Minibinder Mutations Against an N-acyltransferase: What Does Each Change Do?

The target is a putative GNAT family N-acyltransferase from Permianibacter, and a 91-residue minibinder is modelled against it.

Target sequence: MNGRFRVLRVDWQDMGAVLALVREKVFVYEMRNSPDLELDGQDPACFHVLAVAENGEAIGTGRMDKSGVIGHIAVLMPWRQLGVGSALLEELIAIARDKQLPHVKLHAPLDAKAFYEEHDFHAAGAVYMDAGEPFVTMRLQLPTTPLINRLNIVY

Starting binder sequence: MKKSEALRLIKILKIWMEMFSGELSEDVKKKMSKLLDKYEGKGDDMTDEDVDQMLKELDEIAEKGDSKLKRIISFAKRIVDEFDDDDDDDD

Modelled complex:
Amino acid sequence: MNGRFRVLRVDWQDMGAVLALVREKVFVYEMRNSPDLELDGQDPACFHVLAVAENGEAIGTGRMDKSGVIGHIAVLMPWRQLGVGSALLEELIAIARDKQLPHVKLHAPLDAKAFYEEHDFHAAGAVYMDAGEPFVTMRLQLPTTPLINRLNIVY
Amino acid sequence: MKKSEALRLIKILKIWMEMFSGELSEDVKKKMSKLLDKYEGKGDDMTDEDVDQMLKELDEIAEKGDSKLKRIISFAKRIVDEFDDDDDDDD
Repeated sequence: MNGRFRVLRVDWQDMGAVLALVREKVFVYEMRNSPDLELDGQDPACFHVLAVAENGEAIGTGRMDKSGVIGHIAVLMPWRQLGVGSALLEELIAIARDKQLPHVKLHAPLDAKAFYEEHDFHAAGAVYMDAGEPFVTMRLQLPTTPLINRLNIVY
Repeated sequence: MKKSEALRLIKILKIWMEMFSGELSEDVKKKMSKLLDKYEGKGDDMTDEDVDQMLKELDEIAEKGDSKLKRIISFAKRIVDEFDDDDDDDD
């Protein structure tokens, strides 16, 4: 697969159907999760990112609430291990920095822990079980930009 | 818009029209499908005038119709733009 992709910031009001479709393909059809778990009613209040292929196909999604909780990262199977998941995560972190959030966090499957560690997340607590699968909370601190130039204006 | 960008826009819109099928009226879907098939059929024979006419026809359907269609068209153009600047050179 030689396709290029881009990650775009999108609104749920405009793109919710596309975001839900990608989640459905990954979480419901592939992983056999309940549809109710993937649509929890919070999407209109969240930040969303969408990965698109050059031909326009929607290939990945990510979500972050206003407090910085990242979730619903899904990448279609043909596009995995090509950097799409990393690009989705990086754009969500960029949104968090733009909003000056002090940190972001997520609940990772244990077998994805190393992936998030490569993006400077750290485990925050013990491994726990959810629906028979092991998970761990991961957190990334986001430093605040200093206002040194404003202090020097008096000068 | 260049011919290559117009051909990509057609492909992207066909995909996105399918994704939004349940949110668009049957009349809008028929008009858009006819328009996209017409210009896709020209392929490499599409002229600059054809591109201009296609864009005008898209605007006409969007103005008479659904605000969602305007957003779909706008987003498809955004996707085209995201991939056009890979070489940094604007001729």

Every structure and every outcome below is computed by a structure prediction model, not measured, and real binding may differ.

Start with three mutations made together in the binder: K11E on helix 1, with R71K and E82A on helix 4. How does the design fare against the start? The modelled interface improves, and this version becomes the incumbent. K11 hardly meets target N55, whereas E11 rests against it. K71 keeps the salt bridge that R71 makes with target D14, since both side chains are positively charged. A82 gives up the contact with target L8 but still touches R6, and its backbone hydrogen bond to R6 stays. One plausible gain is that E82's charge is no longer held against oily L8, though the three mutations are not separated.

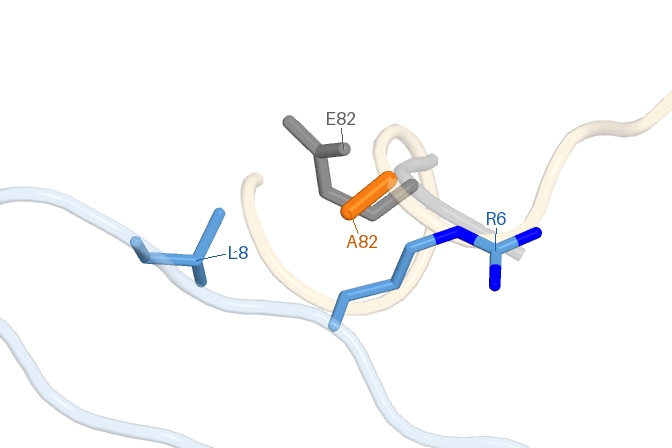
Close-up of E82A, with the old side chain in gray, the new one in orange and target residues R6 and L8 in blue. These views use one predicted model apiece and draw its polar contacts as dashes; a bond that most other predictions lack is treated as absent in the text.

The next step changes W16M on helix 1 and F83R on helix 4. What follows? The design comes out far behind in the prediction, so the incumbent stays. In the incumbent, W16 covers target M15, V18 and L50 and hydrogen-bonds to the backbone of G56, while F83 sits among R4, F5, R6, A53 and E54. With both changed, the model offers no placement reliable enough to read new contacts from. Putting a positive R83 near target R4 and R6 probably invites repulsion, but the share owed to each mutation is unknown.

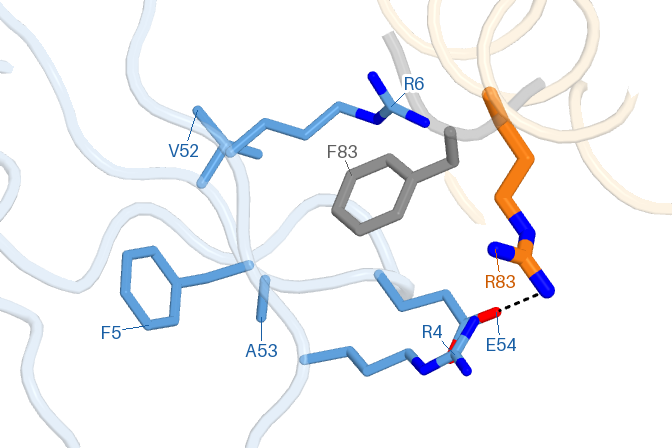
Close-up of F83R with target residues R4, F5, R6, V52, A53 and E54.

What if M19 on helix 1 becomes tyrosine (M19Y) while R78 on helix 4 becomes serine (R78S)? This pair is predicted to bind more tightly than the incumbent and replaces it. M19 touches only target V18; Y19 reaches V18, L21 and A58 and hydrogen-bonds to the backbone of A58. S78 loses R78's hydrogen bond to the backbone of R9 and only grazes L8. The likely reading is that tyrosine, both aromatic and polar, gains more than the serine gives away.

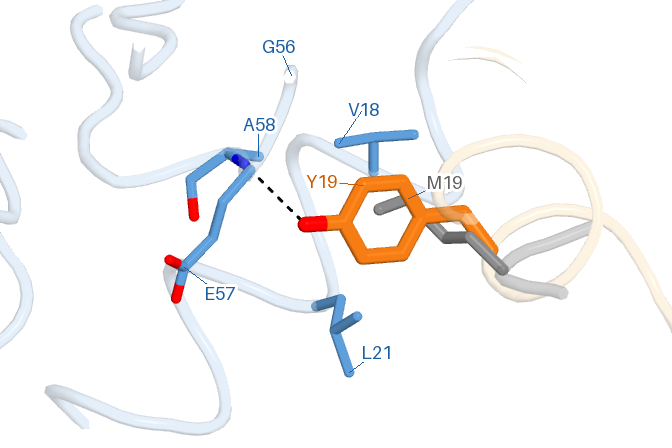
Close-up of M19Y with target residues V18, L21, G56, E57 and A58.

Now take F20T on helix 1 together with D88N in the acidic tail. Does the prediction move? Hardly: the two designs come out level, and the incumbent is kept. F20 lies against target M15, A17 and V18, and T20 holds none of them steadily. D88 has no steady partner before or after. The contacts alone would suggest a loss, so the level result is not explained by them; perhaps F20 adds little that its neighbors do not already supply.

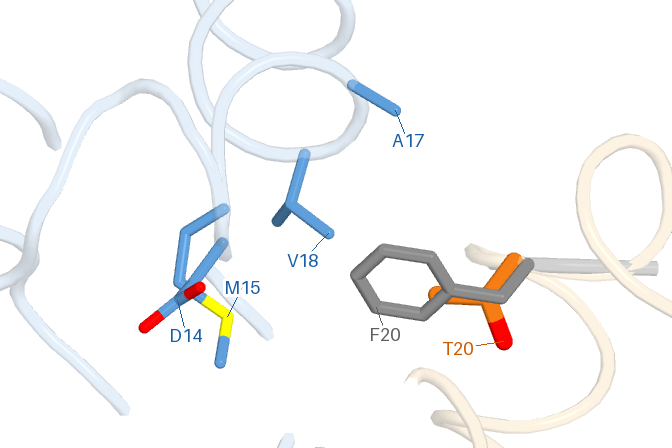
Close-up of F20T with target residues D14, M15, A17 and V18.

Two helix 4 positions change next, I79S and F83W. Where does that leave the design? It is predicted to bind far more weakly, and the incumbent stands. W83 still touches every target residue that F83 does: R4, F5, R6, A53 and E54. S79, however, loses I79's contact with target V52, and the neighboring F75 lets go of L50. A small polar serine is a poor stand-in for an oily isoleucine here, which may matter most, though the larger tryptophan cannot be cleared of blame.

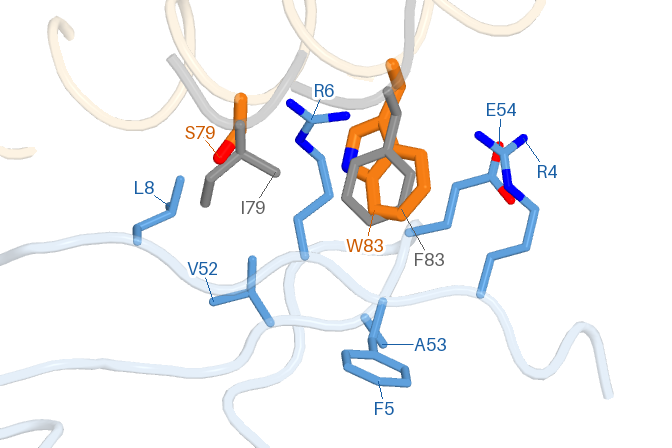
Close-up of F83W and I79S with target residues R4, F5, R6, L8, V52, A53 and E54.

What do three helix 1 mutations do at once: E11A, W16L and Y19N? The modelled interface deteriorates sharply, and the incumbent remains. A11 no longer meets target N55. L16 keeps none of W16's contacts with M15, V18 and L50, nor its hydrogen bond to G56. N19 only brushes V18 and L21 and loses A58. New salt bridges from D86 to target R4 and R6 do not make up for this. The loss of two aromatic side chains is a reasonable suspect, but the mutations come as a set.

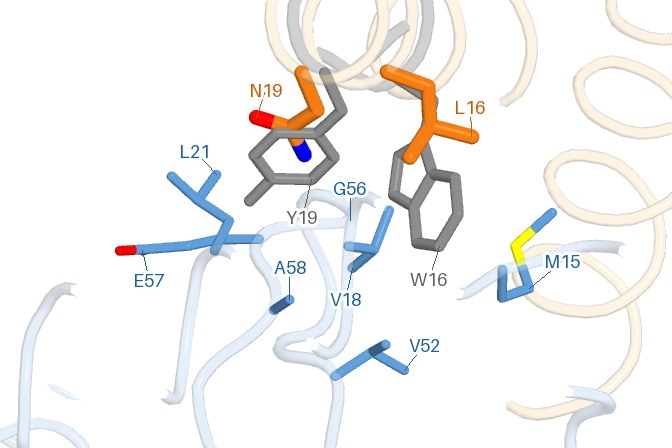
Close-up of Y19N and W16L with target residues M15, V18, L21, V52, G56, E57 and A58.

Consider Y19M on helix 1 with K68N and F83S on helix 4. Is this closer to the incumbent, or further from it? Much further: it falls far behind in the prediction and is not carried forward. The incumbent's Y19 spans target V18, L21 and A58, K68 hydrogen-bonds to the backbone of Q13 and D14, and F83 fills the patch around R4, F5, R6, A53 and E54. The model does not place the new version dependably, so its contacts cannot be read. Small, polar S83 probably leaves much of F83's patch uncovered.

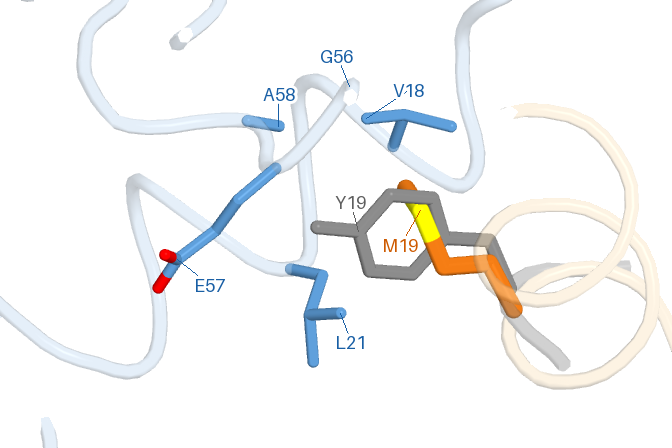
Close-up of Y19M, laid onto the earlier design's pose, with target residues V18, L21, G56, E57 and A58.

Can another aromatic serve at position 16? This step makes W16F on helix 1, plus A82E and F83I on helix 4. The result is predicted to bind far more weakly, and the incumbent holds. F16 touches target G56 but loses M15, V18 and L50. E82 forms a salt bridge with R6, as opposite charges allow, yet I83 just grazes E54 where F83 meets five target residues. The new salt bridge seemingly cannot repay the lost aromatic coverage, whichever position costs more.

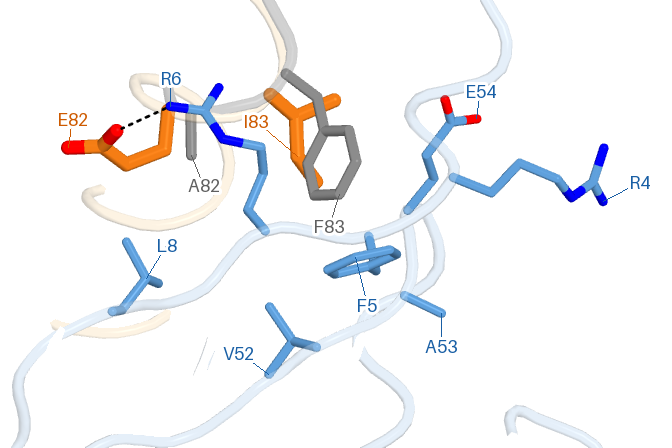
Close-up of F83I and A82E with target residues R4, F5, R6, L8, V52, A53 and E54.

What becomes of the design when K68 on helix 4 turns into leucine (K68L), alongside D88N in the tail? Nothing much changes in the prediction, and the incumbent stays in place. L68 cannot make K68's side-chain hydrogen bonds to the backbone of target Q13 and D14, and it finds no steady contact of its own. D88N again touches nothing. The inference is that K68's bonds contribute little to the modelled binding.

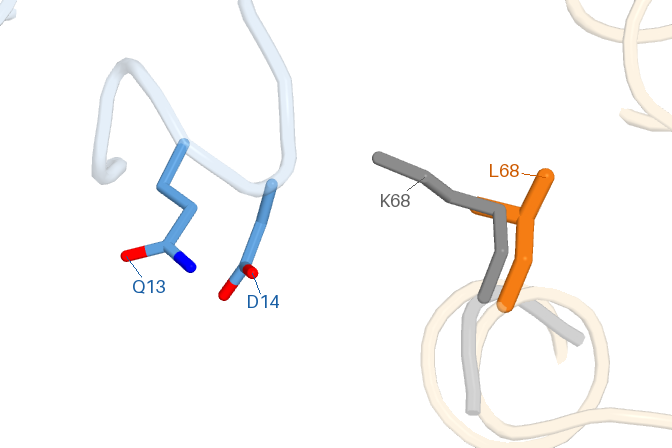
Close-up of K68L with target residues Q13 and D14.

Next come Y19Q on helix 1 and K68N on helix 4. How does the pair compare? It comes out far behind in the prediction, so the incumbent survives. Q19 keeps target L21 but loses V18, A58 and the hydrogen bond to A58's backbone. N68 loses K68's bonds, and E11 drifts off N55. Since K68L cost next to nothing, Y19Q looks the likelier cause: glutamine is polar but lacks tyrosine's aromatic ring.

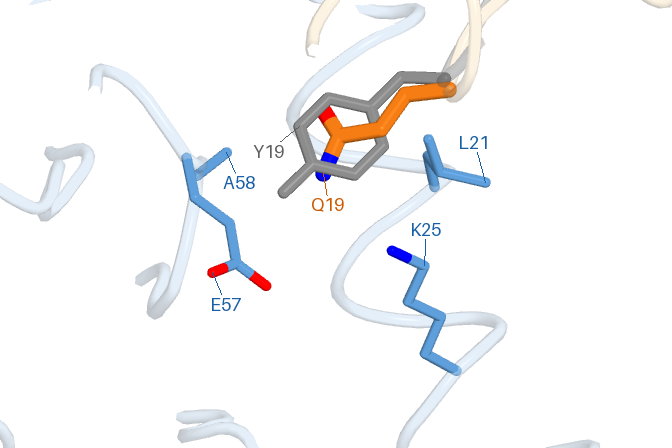
Close-up of Y19Q, with the old binder laid onto the new pose, and target residues L21, K25, E57 and A58.

If K68N appears instead with D87V in the tail, what then? The prediction barely shifts, and the incumbent is retained. N68 again loses the bonds to the backbone of target Q13 and D14, and F20 lets go of M15 and A17. Neither D87 nor V87 has a steady contact. That agrees with the K68L result: this edge of the interface appears to tolerate losses.

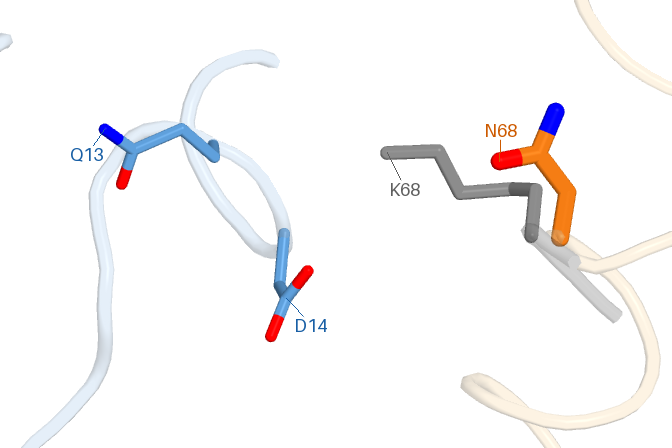
Close-up of K68N with target residues Q13 and D14.

Two neighbors on helix 4 change together, A82L and F83N. What is the verdict? The modelled interface deteriorates badly, and the incumbent is unchanged. L82 still touches target R6 but loses the backbone hydrogen bond that A82 makes there. N83 contacts E54 and hydrogen-bonds to its backbone, while R4, F5, R6 and A53 are given up. W16 also loses V18 and L50, and F75 loses L8. One polar bond is probably a poor trade for F83's broad coverage, though L82 may share the blame.

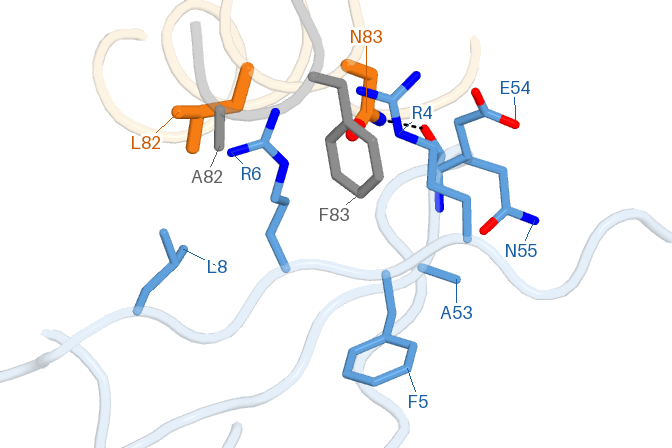
Close-up of F83N and A82L with target residues R4, F5, R6, L8, A53, E54 and N55.

Histidine also has a ring, so how does Y19H do, paired with K68Q? It is predicted to bind far more weakly than the incumbent, which stays. H19 keeps target L21 only, losing V18, A58 and the hydrogen bond to A58. Q68 makes no steady contact, F20 leaves M15, and K71 no longer rests against D14; a new touch between R8 and E54 does not compensate. As K68 has twice been replaced at little cost, the smaller ring at 19 is the likelier weakness.

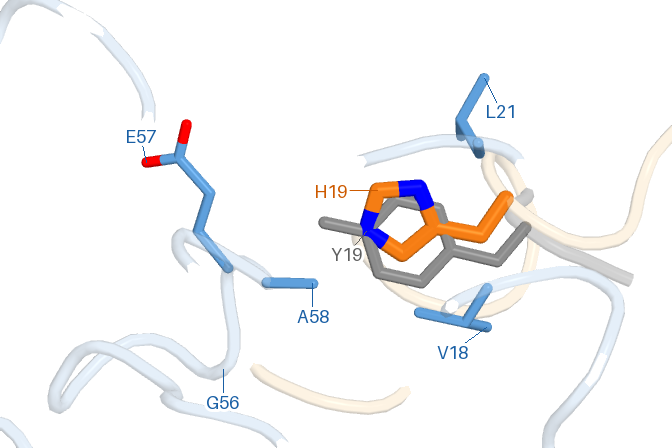
Close-up of Y19H with target residues V18, L21, G56, E57 and A58.

What happens when helix 1 takes R8Y, E11W and I12S in one step? The design scarcely moves in the prediction, and the incumbent keeps its place. Y8 settles on target E54, whereas W11 only skims N55. S12 gives up I12's contact with G56 but hydrogen-bonds to the backbone of N55. Nearby, I15 gains G56 and E57, I79 gains G56, and K68 loses its bond to Q13. Gains and losses seem to cancel, with small, polar serine suited to hydrogen bonding here.

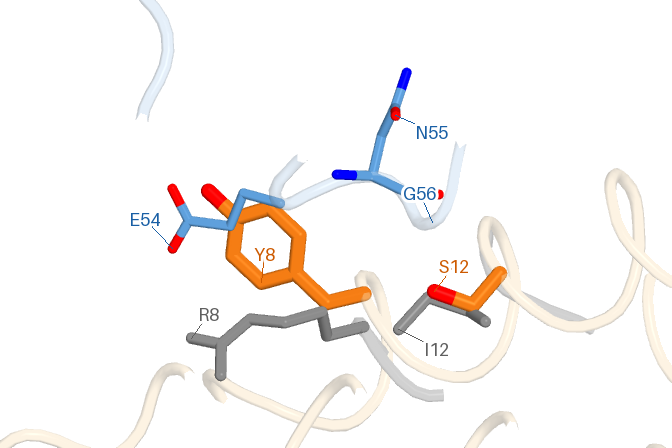
Close-up of I12S and R8Y with target residues E54, N55 and G56.

This step makes M46I in a loop and S78R on helix 4, returning arginine to position 78. Which way does the prediction go? The new version comes out ahead and becomes the incumbent. R78 regains the hydrogen bond to the backbone of target R9, which S78 cannot supply. Position 46 has no steady target contact with either residue, so the contacts cannot say whether M46I helps. The restored bond is a fair explanation, not an isolated one.

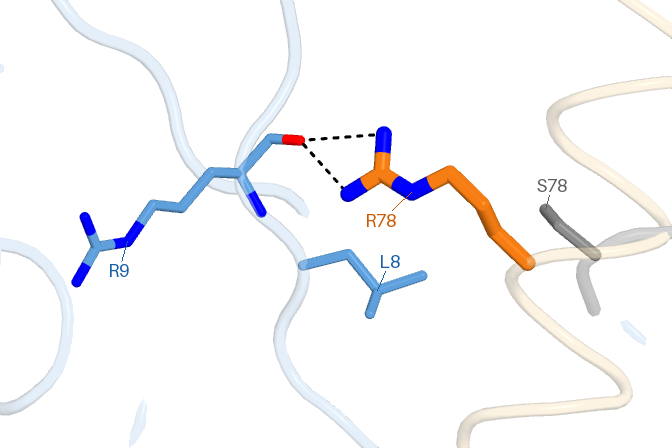
Close-up of S78R with target residues L8 and R9.

With that version as the incumbent, what do Y19Q on helix 1, K70A on helix 4 and D86L in the tail do? The design is predicted to bind far more weakly and is not carried forward. Q19 holds target V18 but loses L21, A58 and the hydrogen bond to A58. L86 gains a contact with R6, and position 70 touches nothing steadily either way. As in the earlier Y19Q step, the missing aromatic ring is the likely problem, though D86L could also contribute.

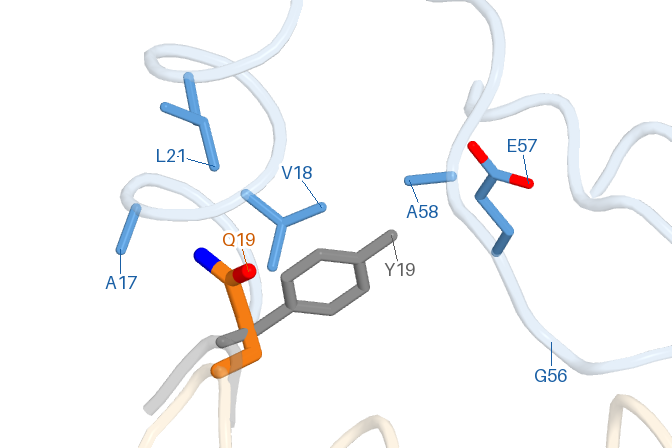
Close-up of Y19Q with target residues A17, V18, L21, G56, E57 and A58.

The overall best is therefore the version carrying K11E, M19Y, M46I, R71K and E82A, with R78 as in the start. It is predicted to bind far more tightly than the starting design.

Final binder sequence: MKKSEALRLIEILKIWMEYFSGELSEDVKKKMSKLLDKYEGKGDDITDEDVDQMLKELDEIAEKGDSKLKKIISFAKRIVDAFDDDDDDDD

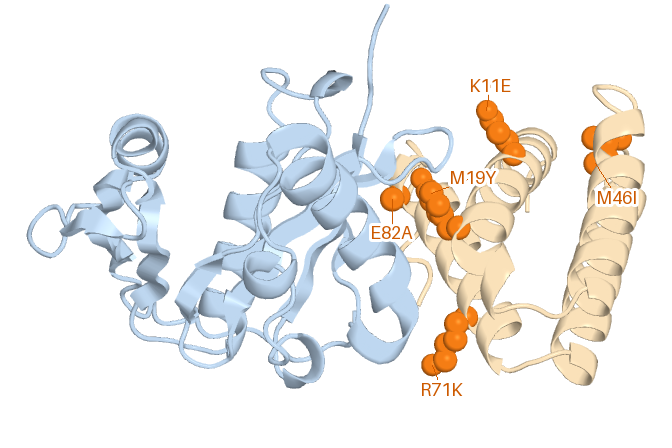
The whole final complex, with the target in pale blue, the binder in pale orange and the side chains that differ from the start as orange spheres.

What, then, does this target want from a binder? The predictions favor large aromatic side chains at three positions: W16 over target M15, V18 and L50; Y19 over V18, L21 and A58; and F83 among R4, F5, R6, A53 and E54. Every replacement tried for W16, F83 or the incumbent's Y19 falls in a far weaker design, always with other mutations alongside. Even F16 and W83 do, so aromaticity alone may not be enough. Oily I79 against V52 looks worth keeping, on the evidence of one combined step.

Around this core, a positive residue at 71 suits target D14, and R78 offers a useful but not essential bond to R9. At 82, small alanine appears in the best design, while leucine and a return to glutamate appear only in much weaker combinations. Positions 20 and 68 tolerate change, as does I12S in its one trial. What to avoid is swapping the aromatic core for small, polar or charged side chains, or expecting a single new hydrogen bond or salt bridge to pay for lost coverage.